Scientist: The target is a DUF5615 domain-containing protein from Acidimicrobiales, with this sequence: MKFLIDQNRSPRLAELLRDGGHDAVHTLELGLERAPDDELLVLAASQERIIVSGDTDFGALLALRDRRSPSVVLFRSRHTFTADDQYALIRDHLDDIAPDLEAGAVVVITDDRIRVRRLPLLHDEQQ

The starting binder is: QFEDFLEYLKSFDPKAKEIFKKNFDDFFDDFFNADDEEEISSEAFSKAFSEFLEKVKKEIKENQ

In silico complex, binder last:
Amino acid sequence: MKFLIDQNRSPRLAELLRDGGHDAVHTLELGLERAPDDELLVLAASQERIIVSGDTDFGALLALRDRRSPSVVLFRSRHTFTADDQYALIRDHLDDIAPDLEAGAVVVITDDRIRVRRLPLLHDEQQ
Amino acid sequence: QFEDFLEYLKSFDPKAKEIFKKNFDDFFDDFFNADDEEEISSEAFSKAFSEFLEKVKKEIKENQ
Repeated sequence: MKFLIDQNRSPRLAELLRDGGHDAVHTLELGLERAPDDELLVLAASQERIIVSGDTDFGALLALRDRRSPSVVLFRSRHTFTADDQYALIRDHLDDIAPDLEAGAVVVITDDRIRVRRLPLLHDEQQ
Repeated sequence: QFEDFLEYLKSFDPKAKEIFKKNFDDFFDDFFNADDEEEISSEAFSKAFSEFLEKVKKEIKENQ
């Protein structure tokens, strides 16, 4: 799968995902560490990349703009996860959540659960 | 329509942006951490988000 790792996550997470056979890039590697979240959303959607972040601002933008993509994985923990912990959580659950991530979803990972919400957040998919 | 709200927030001072972000963090965490949330329709999320936006607008005005 393809990932874009936000600045608030370690570049090591991108390395671990690449070692696991994924196409992962960190915003620092693209020179986009200061890019607005709107720009990152557009880039990720155009490249079919899943954003990995801890910042709820991506959720706000997905809702406010009624977006169907990109998918976002958000780490929302009261404890600090290491990059290795974050990789293990993605690795261990990817088969279960991959259909949602491919269709367009927000995946929220907390201390004790993983929650998935399909995009668009504000209304049902129109046919 | 919702982009118009973002542009509306950009016209306020940094305090208004801080009020929005703080309230959104709480809203987002509460919404996604609900224990018995078996199914959430788009209508349920849309209603909750609209109520959240009204709360933020009121709080911003109270701090002016």

Colleague: Every structure and binding outcome here is a prediction from modelling, not a measurement.

Scientist: Does mutating the binder's serine 42 to tyrosine improve binding?

Colleague: No, it is predicted to bind worse. Ser42, in the third helix, sits against the target's His123 and Asp124 and hydrogen-bonds to the aspartate. The variant cannot be placed reliably on the target, so poor room for the ring is only a guess. The starting design remains the parent sequence.

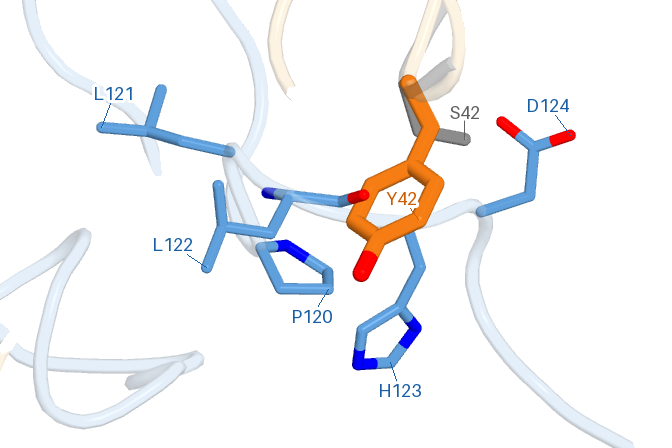
Serine 42 to tyrosine, overlaid on the earlier pose near target residues Pro120 to Asp124, with the old side chain gray, the new one orange and the target blue. In every panel, a dashed line is a polar contact in that particular model; the text counts only contacts that most of the models share.

Scientist: Do phenylalanine 31 to tyrosine and isoleucine 40 to leucine together weaken the interaction?

Colleague: No, the predicted interaction tightens greatly. Phe31, in the second helix, has no lasting target contact, whereas Tyr31 rests against the target's Arg117 and hydrogen-bonds to it, as its added hydroxyl allows. In the following loop, Ile40 only grazes Arg117, while Leu40 lies against the target's Arg115 and makes a backbone hydrogen bond to Arg117. The binder's Ser42 loses some packing with Asp124. Neither mutation can take sole credit, and both enter the parent sequence.

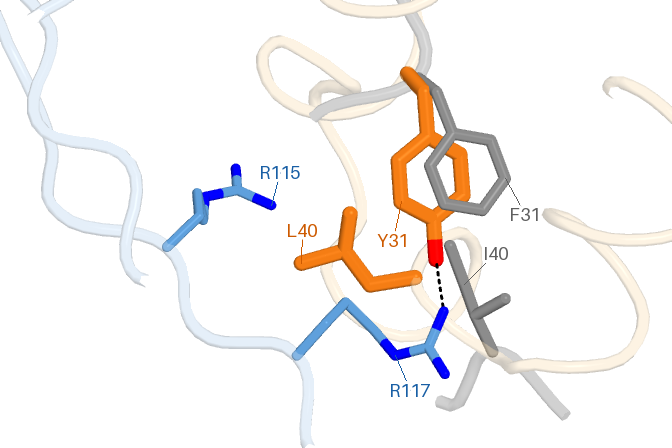
Phenylalanine 31 to tyrosine and isoleucine 40 to leucine, with the target's Arg115 and Arg117.

Scientist: Does a variant with phenylalanine 20 to leucine and alanine 34 to valine outperform the parent sequence?

Colleague: No, it is expected to underperform badly. Phe20, in the second helix, covers the target's Ala60, and the loop residue Ala34 makes backbone hydrogen bonds to the target's Arg113 and Arg115. The variant has no dependable pose. A lost ring or a branched side chain straining the loop could be responsible, and neither mutation is kept.

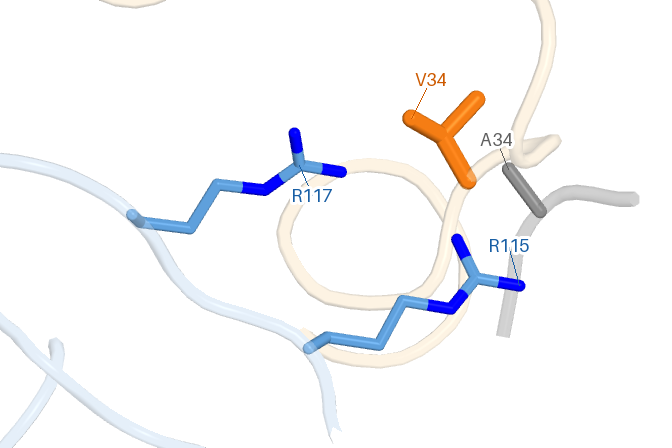
Alanine 34 to valine, with the target's Arg115 and Arg117.

Scientist: In the model, does phenylalanine 2 to tyrosine tighten or loosen the complex?

Colleague: It tightens the modelled complex. Either ring, at the binder's N-terminus, touches the target's Leu64 and Leu122. Farther away, the binder's Asn33 gains a backbone hydrogen bond to the target's Arg113. The local contacts don't explain the gain, but Tyr2 joins the parent sequence.

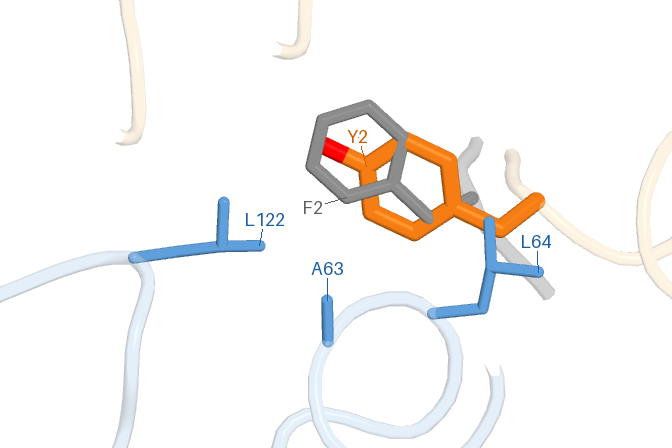
Phenylalanine 2 to tyrosine, with the target's Ala63, Leu64 and Leu122.

Scientist: Does serine 42 to alanine make the binder bind better?

Colleague: No, predicted binding stays about the same. Alanine gives up the hydrogen bond to the target's Asp124 but nestles against both that residue and His123, suggesting that the hydroxyl is dispensable. The parent sequence keeps serine.

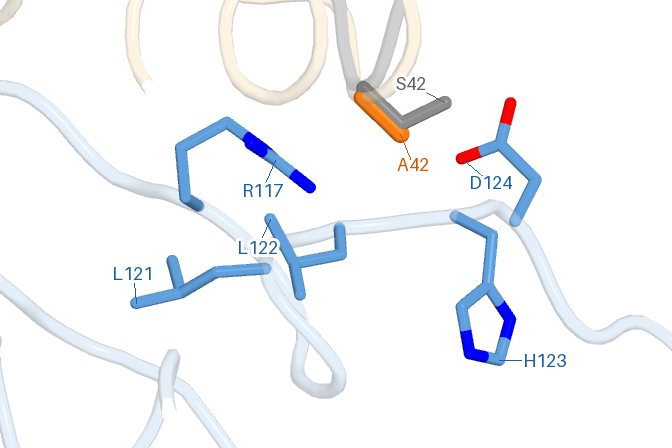
Serine 42 to alanine, with the target's Arg117 and Leu121 to Asp124.

Scientist: Does alanine 34 to tryptophan weaken the interaction?

Colleague: Yes, the prediction is much weaker. Trp34 keeps the backbone hydrogen bond to the target's Arg115 but loses the one to Arg113, as does the binder's Asn33. The binder's Tyr31 also lets go of the target's Arg117. The bulky ring probably unsettles this whole stretch, and alanine stays.

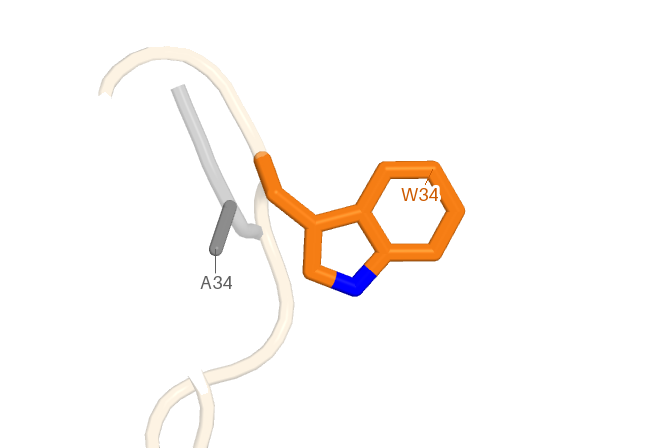
Alanine 34 to tryptophan, with no target residue near enough to show.

Scientist: Does the glutamate 18 to glutamine variant outperform the parent sequence?

Colleague: Yes, it is predicted to outperform it. Neither residue, in the second helix, holds a contact with the target. Removing a negative charge from an acidic binder might help indirectly, but the contacts offer no explanation. Gln18 is carried forward.

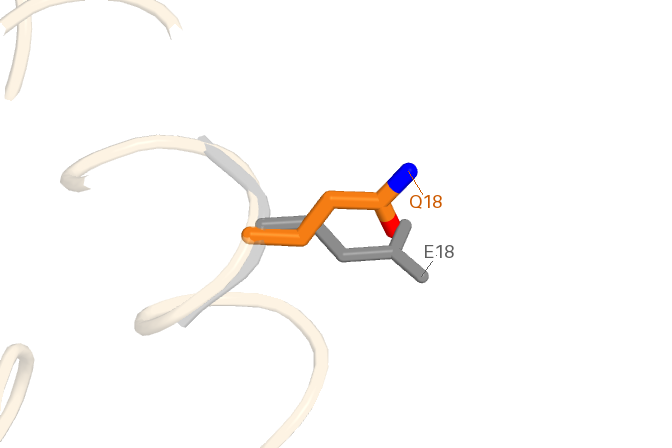
Glutamate 18 to glutamine, with no target residue in range.

Scientist: Do proline 14 to aspartate and serine 42 to alanine tighten or loosen the complex?

Colleague: They tighten it in the model. Position 14, at the start of the second helix, stays clear of the target either way. Ala42 again trades a hydrogen bond for contact with the target's Asp124 alongside His123, and the binder's Phe5 now reaches the target's Leu64. Ala42 alone is neutral in an earlier parent sequence, which hints at Asp14, a residue suited to helix starts, without proving it. Both are kept.

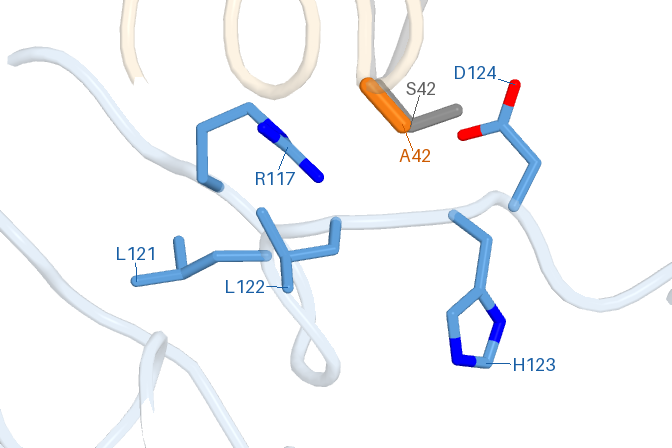
Serine 42 to alanine, with the target's Arg117 and Leu121 to Asp124.

Scientist: Does alanine 34 to glutamine improve binding?

Colleague: No, computed binding hardly changes. Gln34 preserves the backbone hydrogen bonds to the target's Arg113 and Arg115, although the binder's Phe5 and Leu53 slip off the target's Leu64. The loop seems to accept a flexible side chain more readily than tryptophan's rigid bulk. Ala34 remains.

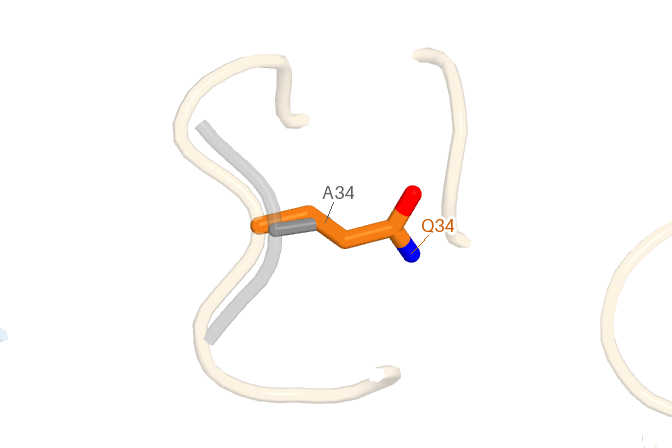
Alanine 34 to glutamine, with no target residue close enough to appear.

Scientist: Does leucine 40 to aspartate weaken the interaction?

Colleague: Yes, it weakens the predicted interaction sharply. Leucine lies against the target's Arg115, while aspartate forms salt bridges with Arg115 and Arg117. The binder's Phe32 and Asn33 gain contacts too, but its Tyr31 loses packing with Arg117, and its Phe45 leaves the target's Ala63. Charge pairing apparently cannot replace leucine's nonpolar fit, perhaps because it means stripping water from the charges. Leucine stays.

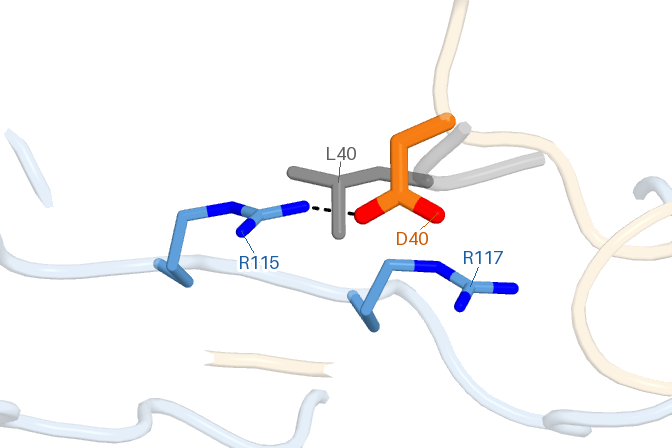
Leucine 40 to aspartate, with the target's Arg115 and Arg117.

Scientist: Does a variant with serine 11 to lysine and leucine 40 to phenylalanine outperform the parent sequence?

Colleague: No, it is expected to underperform. Position 11, in the first helix, makes no stable target contact before or after. Phe40 spreads beyond the target's Arg115 to Val116 and Arg117, and the binder's Phe32 reaches the target's Val106. However, the binder's Ala34 loses its hydrogen bond to Arg113, and its Lys10 approaches the target's like-charged Arg65. Either mutation could be at fault, and both are dropped.

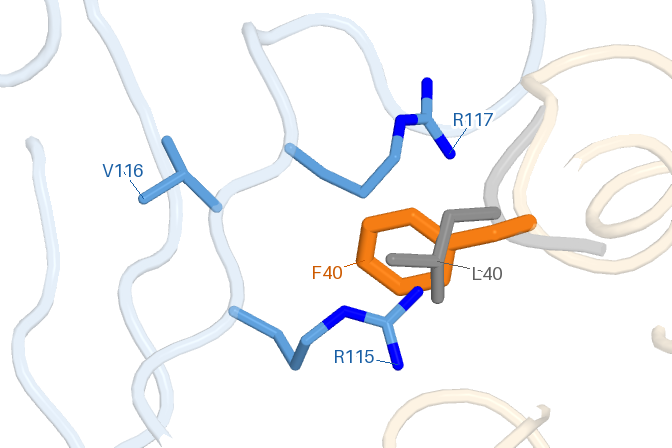
Leucine 40 to phenylalanine, with the target's Arg115, Val116 and Arg117.

Scientist: Do phenylalanine 12 to lysine and phenylalanine 52 to leucine tighten or loosen the complex?

Colleague: Neither, the modelled binding is essentially unchanged. Position 12, in the first connecting loop, and position 52, in the third helix, stay off the target. The binder's Glu3 gains a salt bridge with the target's Arg65, though its Lys10 also nears that positive charge. Its Asp25 and Phe5 lose the target's Arg76 and Leu64, respectively. These shifts may cancel, and the parent sequence stands.

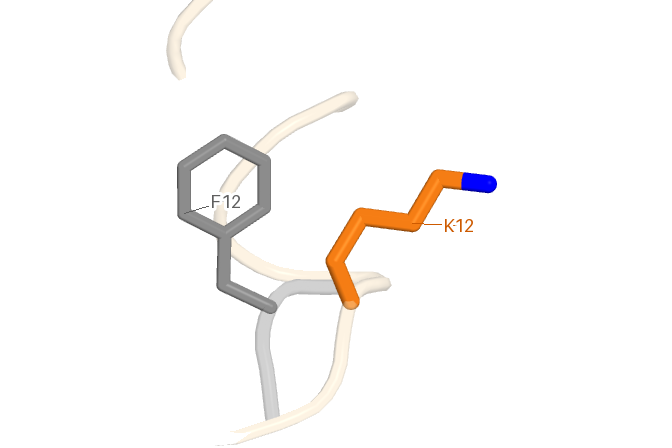
Phenylalanine 12 to lysine, with no target residue nearby to draw.

Scientist: Does leucine 40 to alanine make the binder bind better?

Colleague: No, predicted binding falls. Alanine loses the contact with the target's Arg115 and merely brushes Arg117, while the binder's Phe49 leaves the target's Leu122. A methyl group seems too short to fill leucine's place, so Leu40 is retained.

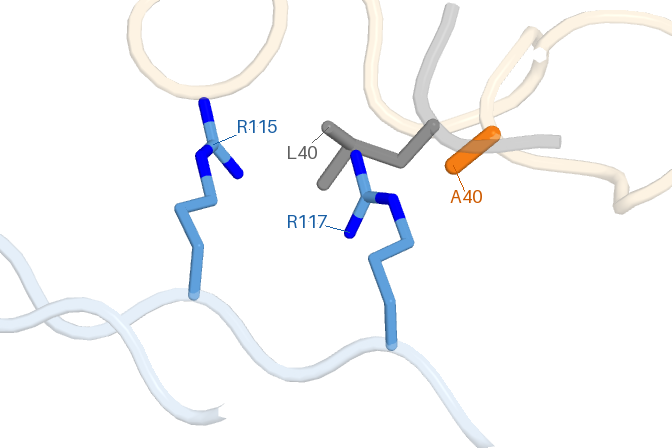
Leucine 40 to alanine, with the target's Arg115 and Arg117.

Scientist: Do phenylalanine 5 to glutamine and phenylalanine 32 to lysine weaken the interaction?

Colleague: Yes, severely, according to the prediction. Phe5, in the first helix, touches the target's Leu64, and Phe32, in the second, covers its Val108 and Arg117. No trustworthy pose emerges for the variant. Losing nonpolar cover and putting a lysine near arginines are both plausible causes. Both phenylalanines stay.

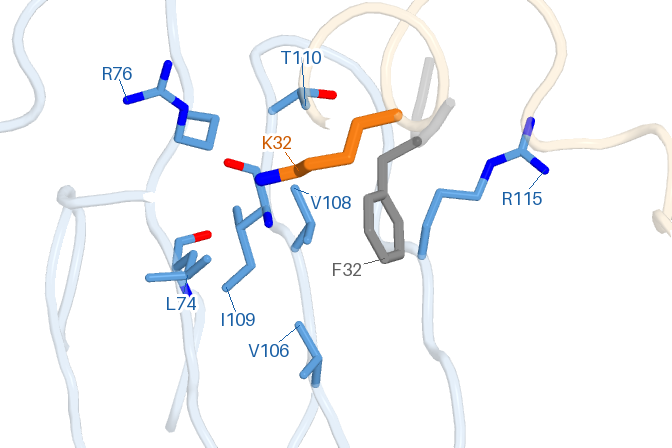
Phenylalanine 32 to lysine, overlaid on the earlier pose among target residues including Val106, Val108 and Arg115.

Scientist: Does the aspartate 35 to arginine variant outperform the parent sequence?

Colleague: No, they are predicted to perform alike. Asp35, in the loop, forms a salt bridge with the target's Arg113, which Arg35 scarcely reaches. The binder's Ala34 and Leu53 lose the target's Arg113 and Leu64, respectively, while its Asn33 gains the target's Thr110. That salt bridge appears to contribute little, though Asp35 remains.

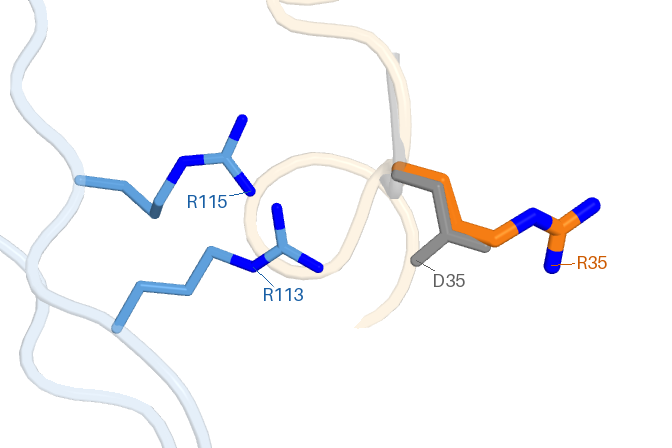
Aspartate 35 to arginine, with the target's Arg113 and Arg115.

Scientist: Do alanine 42 to lysine and phenylalanine 45 to leucine tighten or loosen the complex?

Colleague: They loosen the modelled complex. Lys42 extends alanine's contacts to the target's Leu121 and Leu122, and hydrogen-bonds to the backbone of its Arg118 and Pro120. One helical turn along, Phe45 spans the target's Ala63, Leu121 and Leu122, but Leu45 keeps only Leu122. The binder's Phe32 shifts from the target's Val108 toward Leu121, and its Tyr31 loses Arg117. New bonds, including backbone ones to Arg117, seemingly fail to compensate. Neither mutation is kept.

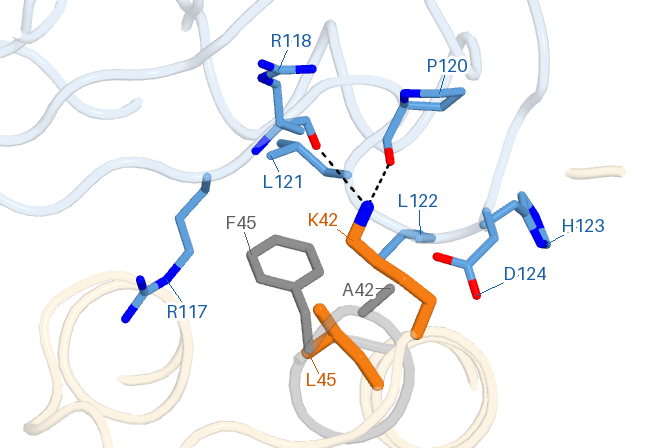
Alanine 42 to lysine and phenylalanine 45 to leucine, with the target's Arg117, Arg118 and Pro120 to Asp124.

Scientist: Do leucine 6 to phenylalanine and phenylalanine 45 to leucine improve binding?

Colleague: No, predicted binding is far worse. Leu6, in the first helix, touches the target's Leu64 and Arg65, whereas Phe6 keeps Arg65 but swaps Leu64 for Asp38 and Leu61. Leu45 again holds only Leu122. The binder's Phe32 again moves toward Leu121, its Tyr31 loses Arg117, and its Lys21 loses a hydrogen bond to the target's Thr56. The repeated pattern points to Leu45, although it is never changed alone. The parent sequence stands.

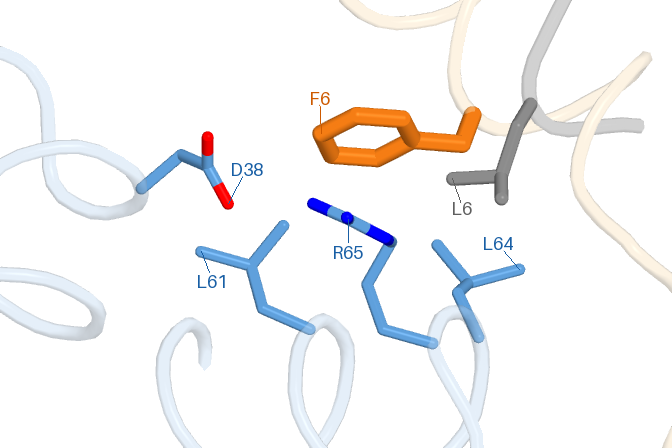
Leucine 6 to phenylalanine, with the target's Asp38, Leu61, Leu64 and Arg65.

Scientist: Which design is best overall?

Colleague: The one carrying Tyr2, Asp14, Gln18, Tyr31, Leu40 and Ala42. It has a confidently modelled interface and is predicted to bind far better than the start: QYEDFLEYLKSFDDKAKQIFKKNFDDFFDDYFNADDEEELSAEAFSKAFSEFLEKVKKEIKENQ

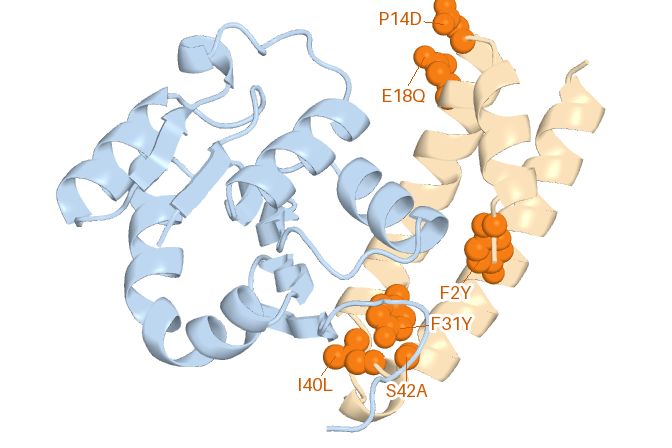
The final complex, with the target pale blue, the binder pale orange and the side chains that differ from the start as orange spheres.

Scientist: So what does this target want from a binder?

Colleague: The predictions favor broad nonpolar cover. The binder's Tyr2, Phe5, Leu6, Phe45, Phe49 and Leu53 gather around the target's Ala63, Leu64, Leu121 and Leu122. Its Phe20, Phe24, Phe28 and Phe32 run from the target's Ala60 and Thr56 to Leu74 and Val108. Alongside, the binder's Lys21 pairs with the target's Asp55 and Asp57, and its Asp25 and Asp29 with Arg76, though no variant changes those charges.

At the target's Arg115 and Arg117, the predictions favor a binder with a hydrogen-bonding ring at 31, leucine at 40 and an undisturbed loop backbone around 34. Serine or alanine suits 42. They disfavor aspartate or alanine at 40, tryptophan at 34 and tyrosine at 42. Replacing the rings at 5, 20, 32 or 45 also looks risky, though that evidence comes only from paired mutations.